A binder for this site on a Streptomyces DUF952 domain-containing protein faces a mixed surface, where nonpolar side chains lie among acids and arginines. The chemical problem is to cover the greasy parts without stripping water from charges that then have no partner. All structures and binding outcomes here are computational predictions, and none comes from an experiment.

Target sequence: MIFHVVPLDDWLLAPDRPYSPRVLAEDGFIPCTADEQHALAVADTRFRAAVGPVMALMIDEQRLDARVRWEPAPLIYGRVNRSAVAGMLEVRRDAEGRALALALWS

Starting binder, a 77-residue helical miniprotein: MSAREARFFGSGGNREIFRRFMRRFLRIISAAEDGEFDGEEAEELIEEIERFLATNNLSPEARRFFIAMLRFLRSLL

Predicted complex (target, then binder):
Amino acid sequence: MIFHVVPLDDWLLAPDRPYSPRVLAEDGFIPCTADEQHALAVADTRFRAAVGPVMALMIDEQRLDARVRWEPAPLIYGRVNRSAVAGMLEVRRDAEGRALALALWS
Amino acid sequence: MSAREARFFGSGGNREIFRRFMRRFLRIISAAEDGEFDGEEAEELIEEIERFLATNNLSPEARRFFIAMLRFLRSLL
């Protein structure tokens, strides 16, 4: 299981197509984390200003069409098929946007 | 719920409804890939989302989210 932090409304843009974030087009890969602790840290450092809900996608590598390379954190080299998402964790944030905890949505 | 999250969900009760709809949605699309698609389950979720949209004032962002989800579910039928 690998984790990707994303604003919910970005994940839900064009849900009938594979997930293709801007960072994939710009950098050639989608950055992920190996565990929840590092995902929470990413949310705390990179997503404080996000307006809507911030999620950590739980991505099953065995269901993922794109290749994953570990450098040393997992990087997805392609779009994420929606069926590869095994669950979602909501990032619980305080009034300042600090990431406090992850709570399972599904 | 923070002020930023309230803008998206509209009310605290809507967060739990979003969570439940998302759980069912993810289950349905996973089952479809496994060849175990249940059209009745998809139709039930569509009806519940439509009823929710008709009876609740949502942010434009949340409304777009559910409309996109409905479009996807309908494409599976």

Initially, binder helix 1 lies by target Ala50 to Pro53, helix 2 runs past target Trp105, Met88 and Ser83, and helix 4 meets target Leu12 and Pro15. Each variant is made from the incumbent, the best design so far, and edits always name binder residues.

## Positions 15, 29 and 65

Arg15→Trp/Ile29→Thr/Phe65→Trp gives a predicted loss. In the incumbent, Arg15 on helix 2 forms a salt bridge with target Glu90, Ile29 grazes target Arg82, and Phe65 on helix 4 rests on target Leu12. Tryptophan cannot replace that charge pair, but the variant cannot be placed reliably, so the cause stays open.

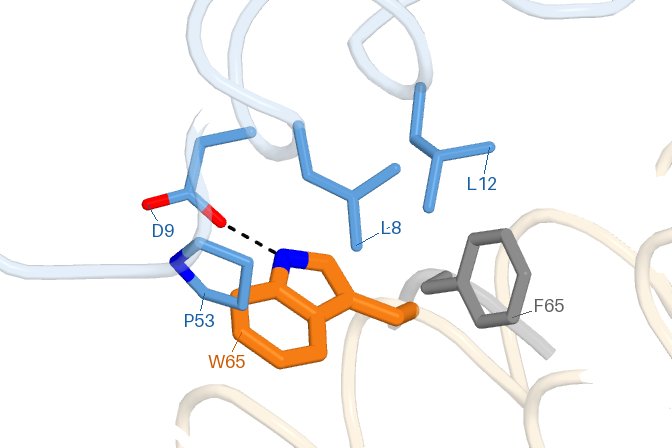
Phe65→Trp near target Leu8, Asp9 and Leu12, with the old side chain gray, the new one orange and target residues blue. Here and below, any dashes link polar atoms that lie close in one sampled model; only those that persist from model to model count as bonds in the text.

## Two tyrosines and a longer acid

Arg19→Tyr/Asp34→Glu/Phe65→Tyr is a poorer predicted binder. On helix 2, Arg19 had lain against target Trp105 and Asp34 had paired with target Arg63. A hydroxyl at 65 may suit target Leu12 poorly, although there is no dependable model of the complex to check.

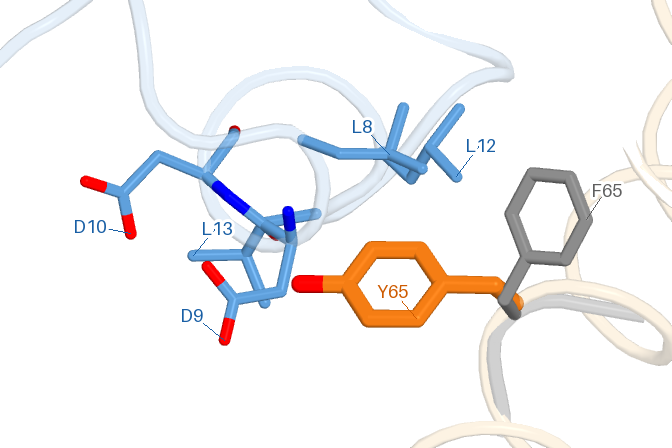
Phe65→Tyr laid onto the incumbent's pose, near target Leu8, Asp9 and Leu12.

## Positions 30 and 64

Ser30→Val/Arg64→His leaves predicted binding about the same. On helix 2, Val30 trades serine's glancing contact with target Arg63 for packing against target Ser83, while position 64 has no lasting partner either way. The starting design remains the incumbent.

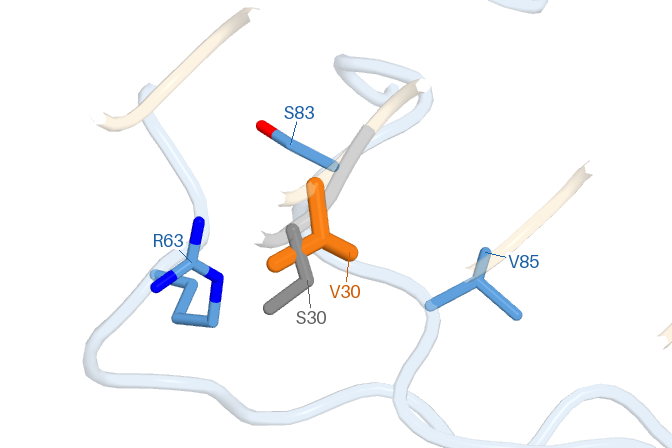
Ser30→Val among target Arg63, Ser83 and Val85.

## Two rings and an alanine

The calculation disfavors Phe18→Tyr/Ala68→Pro/Phe72→Gln. Phe18 on helix 2 had touched target Trp105, while Ala68 and Phe72 on helix 4 had covered target Pro15. Proline may distort that helix, and glutamine gives up a flat nonpolar face, but the variant's placement is too uncertain to separate these effects.

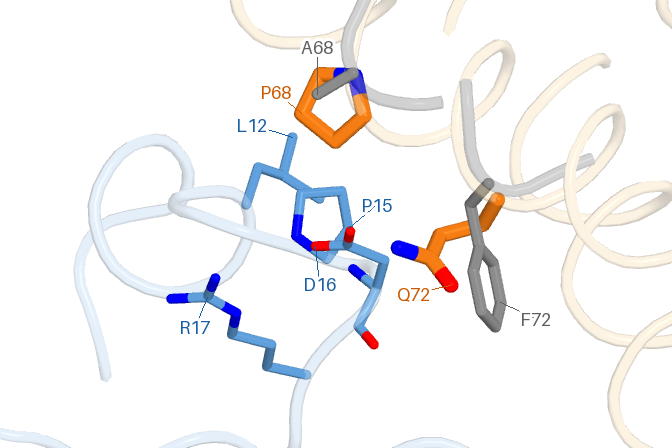
Phe72→Gln/Ala68→Pro laid onto the incumbent's pose, by target Leu12, Pro15 and Asp16.

## A hydroxyl and two arginines

Phe9→Tyr/Arg19→Lys/Arg23→Leu brings a large predicted gain and becomes the incumbent. Phe9 on helix 1 only brushed target Pro53, whereas Tyr9 packs against it and hydrogen-bonds to target Glu90. On helix 2, Lys19 keeps the contact with target Trp105, and Leu23 reaches that ring as well as target Ser106. Giving the acid a donor and the indole a nonpolar neighbor both make chemical sense, though neither edit is isolated.

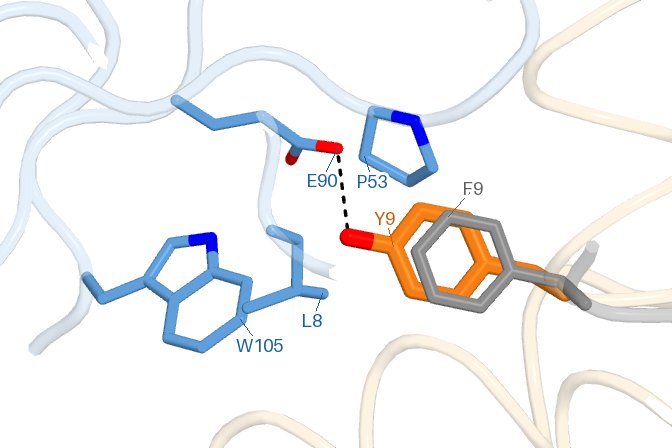
Phe9→Tyr beside target Pro53, Glu90 and Trp105.

## Two acids and a tryptophan

Lys19→Glu/Ser30→Asp/Phe72→Trp is expected to reduce affinity sharply. The incumbent has Lys19 on target Trp105, Ser30 hydrogen-bonded to target Arg63, and Phe72 over target Pro15 and Asp16. No convincing binding arrangement emerges, so either added charge or added bulk could be responsible.

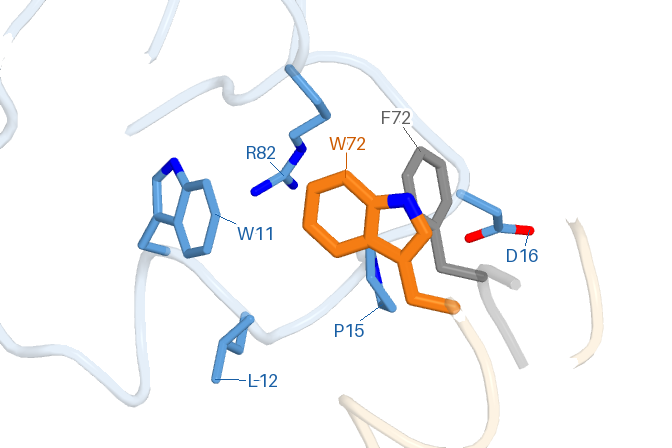
Phe72→Trp near target Trp11, Pro15 and Asp16.

## Glutamates on helix 2

Lys19→Glu/Leu26→Glu is a far poorer predicted binder, again without a trustworthy pose. Leu26 had sat against target Val85 and Met88, so both edits put carboxylates where the partners were nonpolar. Glu19 is shared with the previous variant, which makes it a suspect without proving the case.

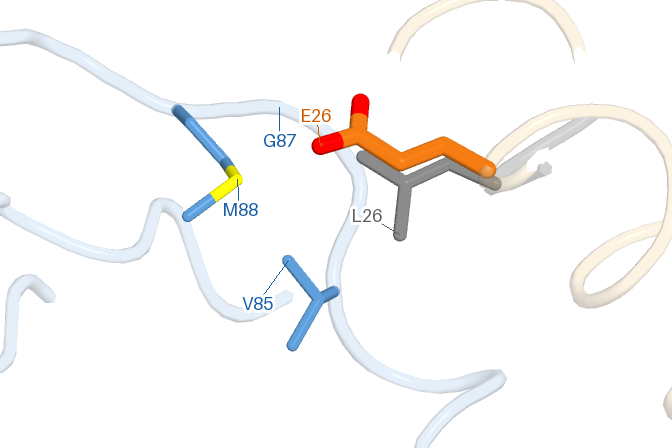
Leu26→Glu laid onto the incumbent's pose, by target Val85, Gly87 and Met88.

## Tyrosines at 4 and 18

Arg4→Tyr/Phe18→Tyr produces a large predicted loss. On helix 1, Tyr4 spreads over target Ala49 to Val51, Arg93 and Gly97, but lacks arginine's hydrogen bond to the target Ala50 backbone. Position 18 only skims target Trp105 with either ring. Binder Leu26, Ile29 and Ser30 all lose contacts, suggesting that helix 2 seats less well.

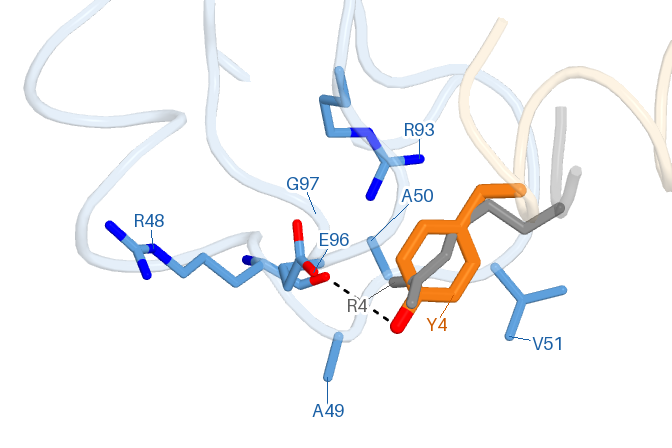
Arg4→Tyr among target Ala50, Val51, Arg93 and Gly97.

## Positions 5 and 22

Glu5→Tyr/Met22→Thr is strongly disfavored by the calculation. Glu5 on helix 1 was hardly engaged, and Tyr5 gains a hydrogen bond to target Arg93. On helix 2, however, Thr22 keeps target Trp105 but lets go of target Met88. A polar side chain on this greasy patch may cost more than the new bond returns.

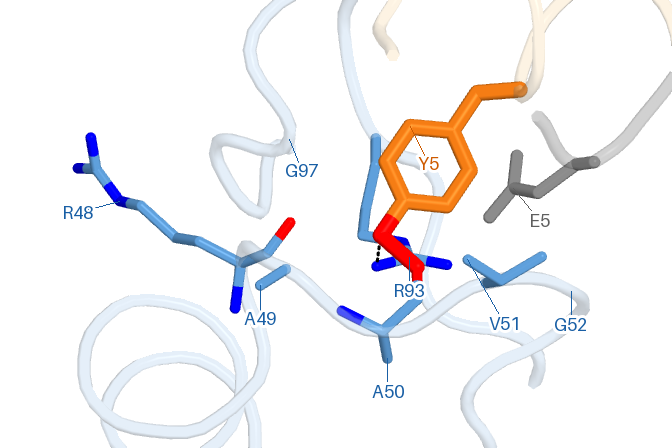
Glu5→Tyr near target Val51 and Arg93.

## Moving a phenylalanine

Phe8→Met/Leu23→Phe is expected to be a much weaker binder. Phe8 on helix 1 had packed against target Leu8 and Pro53, and Leu23 against target Trp105 and Ser106. The binder now sits differently, with Met8 just reaching target Arg92 and Trp105 and Phe23 disengaged. One or both of the old shapes probably helps fix its orientation.

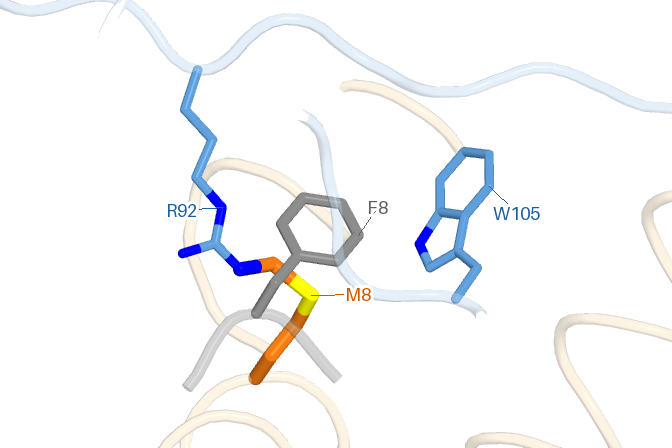
Phe8→Met near target Arg92 and Trp105, with the old binder laid onto the new pose.

## Positions 5 and 26

With Glu5→Asp/Leu26→Tyr, the predicted loss is large. Asp5 pairs with target Arg93 but also lies near the like charge of target Glu90, while Tyr26 keeps leucine's partners, target Val85 and Met88. Binder Arg4 and Ile29 lose some packing, yet the contacts do not explain so big a drop.

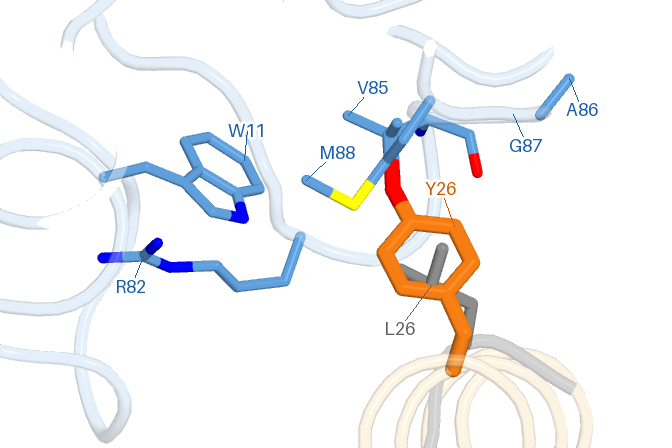
Leu26→Tyr among target Trp11, Arg82, Val85 and Met88.

## Positions 22, 26 and 65

Met22→Val/Leu26→Glu/Phe65→Ile is expected to enhance affinity greatly, and all three edits are carried forward. Val22 retains target Met88 and Trp105 and adds target Leu8 and Leu12. Glu26 leaves target Val85 and Met88 to hydrogen-bond with target Trp11 and form a salt bridge with target Arg82. Position 65 shifts from target Leu12 to Asp9.

The smaller side chains at 22 and 65 may let the helices settle where glutamate finds polar partners. Glu26 was disfavored earlier in company with Glu19, so that result was no verdict on Glu26 alone.

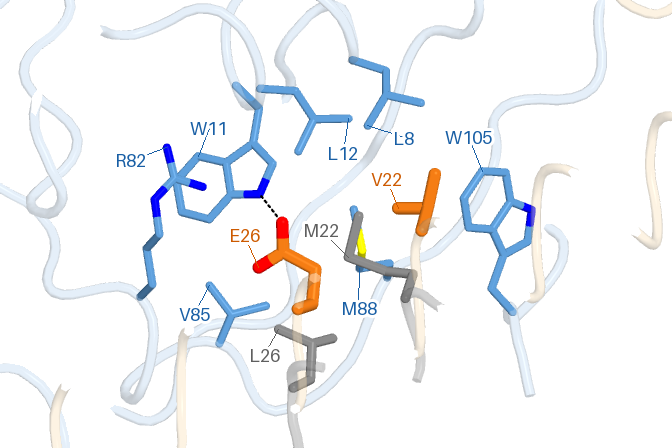
Met22→Val/Leu26→Glu among target Leu8, Trp11, Leu12, Arg82, Met88 and Trp105.

## Positions 30 and 61

Ser30→Val/Glu61→Pro is a better predicted binder and takes over as incumbent. Val30 adds target Arg82 to serine's contact with Ser83, although binder Glu26 loses its salt bridge. Pro61 on helix 4 meets target Val51 as glutamate did, but without a charge. Val30 appeared earlier in a neutral variant, so the gain may reflect its new surroundings, the proline, or both.

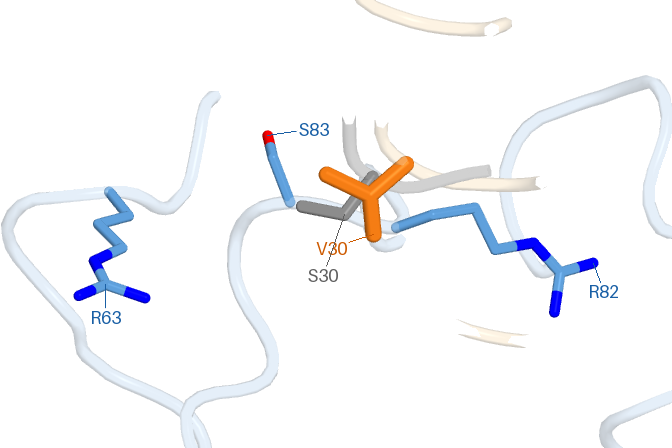
Ser30→Val beside target Arg63, Arg82 and Ser83.

## Positions 1, 18 and 29

The calculation strongly disfavors Met1→Trp/Phe18→Val/Ile29→Asp. By now Phe18 spans target Leu8, Pro53 and Trp105, and valine holds none of them. Asp29 stays against target Arg82 but gives up isoleucine's contact with target Pro15. Position 1 is peripheral either way, so lost nonpolar cover on helix 2 is the likelier cause.

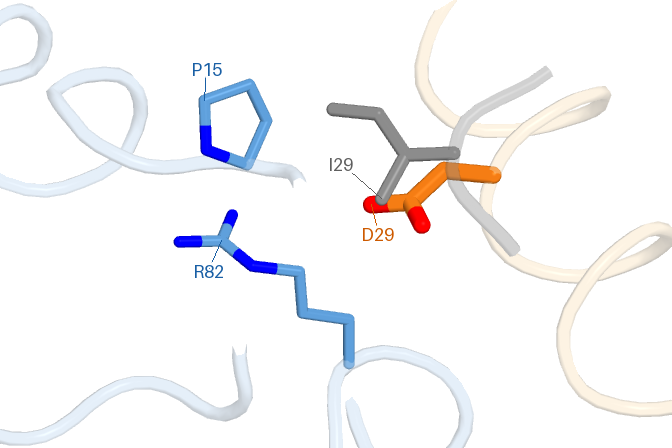
Ile29→Asp by target Pro15 and Arg82.

## Positions 2 and 39

Ser2→Asn/Gly39→Pro makes no appreciable difference to predicted affinity and is not kept. In the opening loop, Asn2 reproduces serine's hydrogen bond to the target Arg93 backbone and its contact with target Asp94. Position 39, on helix 3, stays out of the interface.

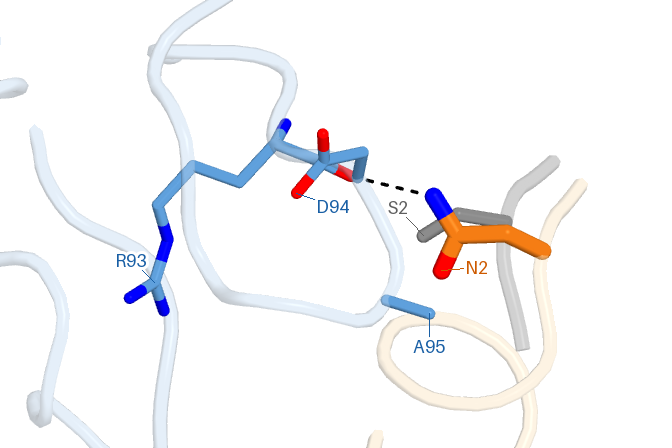
Ser2→Asn beside target Arg93, Asp94 and Ala95.

## Positions 2, 12 and 34

Ser2→Asn/Gly12→Glu/Asp34→Lys is also roughly neutral in the calculation, so the incumbent stands. Asn2 behaves as before, and position 34 grazes target Ser83 with either charge. Glu12, in a loop, gains a salt bridge to target Arg92, but binder Glu5 loses contacts with target Arg92 and Arg93, as in the previous variant. The added charge pair brings no evident benefit.

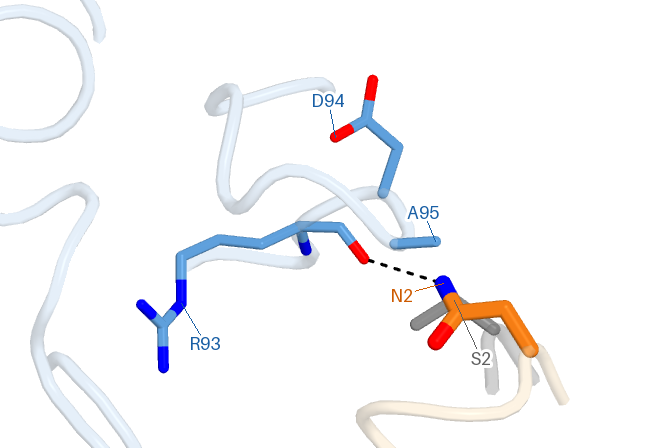
Ser2→Asn in this variant, with target Arg93, Asp94 and Ala95.

## Positions 8, 33 and 34

Phe8→Glu/Glu33→Met/Asp34→Pro carries a large predicted loss. Glu8 stays on target Gly52 and Pro53 and pairs with target Arg93, but also approaches target Glu90. On helix 2, Met33 forfeits glutamate's hydrogen bonds to the target Arg82 and Ser83 backbone and the Ser83 side chain. Pro34 makes no steady contact and may disturb the helix, so either region could be responsible.

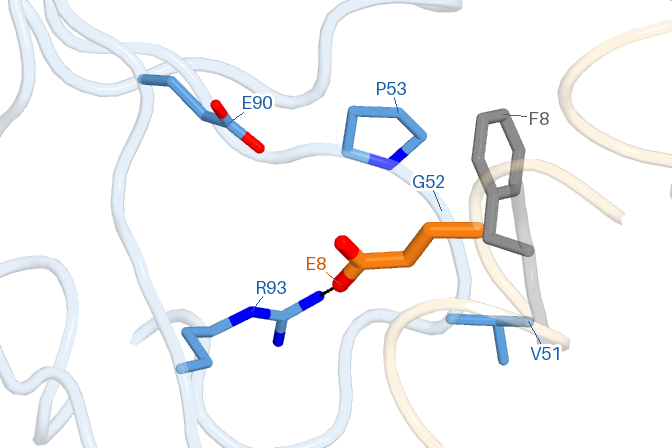
Phe8→Glu among target Gly52, Pro53, Glu90 and Arg93.

## Positions 8, 18 and 65

Phe8→Glu/Phe18→Leu/Ile65→Thr is expected to be a far weaker binder. Glu8 again sits near target Glu90 and Arg93, this time slipping off Pro53. Leu18 loses target Trp105 and scarcely reaches target Leu8 and Pro53, while Thr65 moves from target Asp9 to Leu8. New salt bridges, including binder Arg64 with target Asp9, apparently cannot make up for the missing rings.

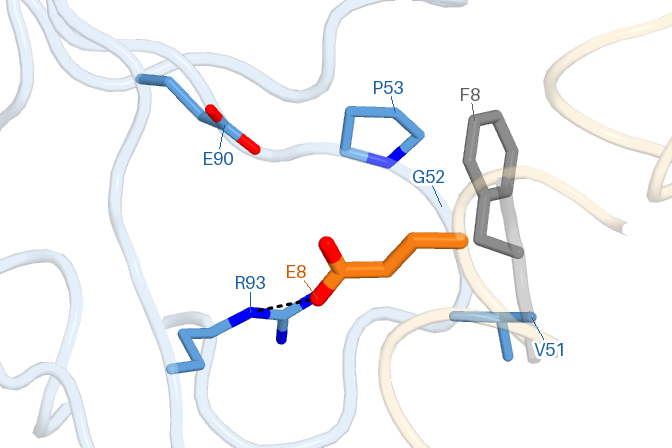
Phe8→Glu in this variant, near target Gly52, Pro53, Glu90 and Arg93.

## What the target asks for

The best design is the one completed by Ser30→Val/Glu61→Pro, which also carries Phe9→Tyr/Arg19→Lys/Arg23→Leu and Met22→Val/Leu26→Glu/Phe65→Ile. It is a far better predicted binder than the start, with a confidently modelled interface.

Final sequence: MSAREARFYGSGGNREIFKRFVLRFERIIVAAEDGEFDGEEAEELIEEIERFLATNNLSPPARRIFIAMLRFLRSLL

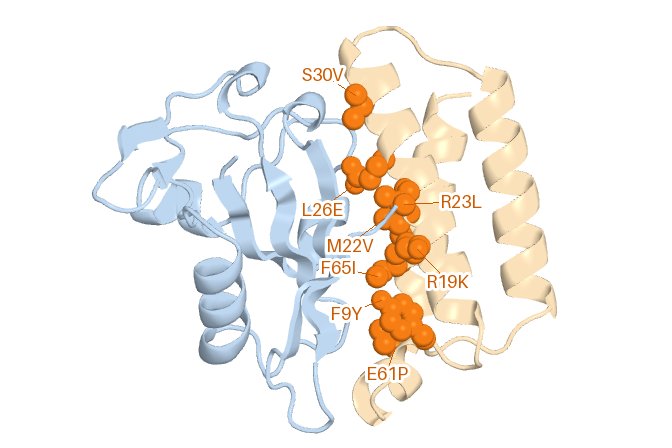
The final complex, with the target pale blue, the binder pale orange and side chains that differ from the start as orange spheres.

The predictions favor a nonpolar center over target Leu8, Pro53 and Trp105, with phenylalanines at binder positions 8 and 18, a compact valine at 22, and Leu23 and Lys19 against the indole. Binder Phe25, Ile29 and Phe72 extend this cover to target Pro15, with Val30, Pro61 and Ile65 adding packing nearby.

Around that center, they favor polar groups with specific hydrogen-bond partners: binder Tyr9 for target Glu90, Glu26 for target Trp11, Glu33 for target Arg82 and Ser83, and Arg4 for the target backbone at Ala50, Asp94 and Ala95. Serine and asparagine serve about equally at binder position 2.

They disfavor variants that remove the rings at 8 or 18, put acid at 19 or 29, make 22 polar, or give up Glu33, and an extra salt bridge is no assurance of a predicted gain. Because the edits came in groups, each preference is an inference from combinations.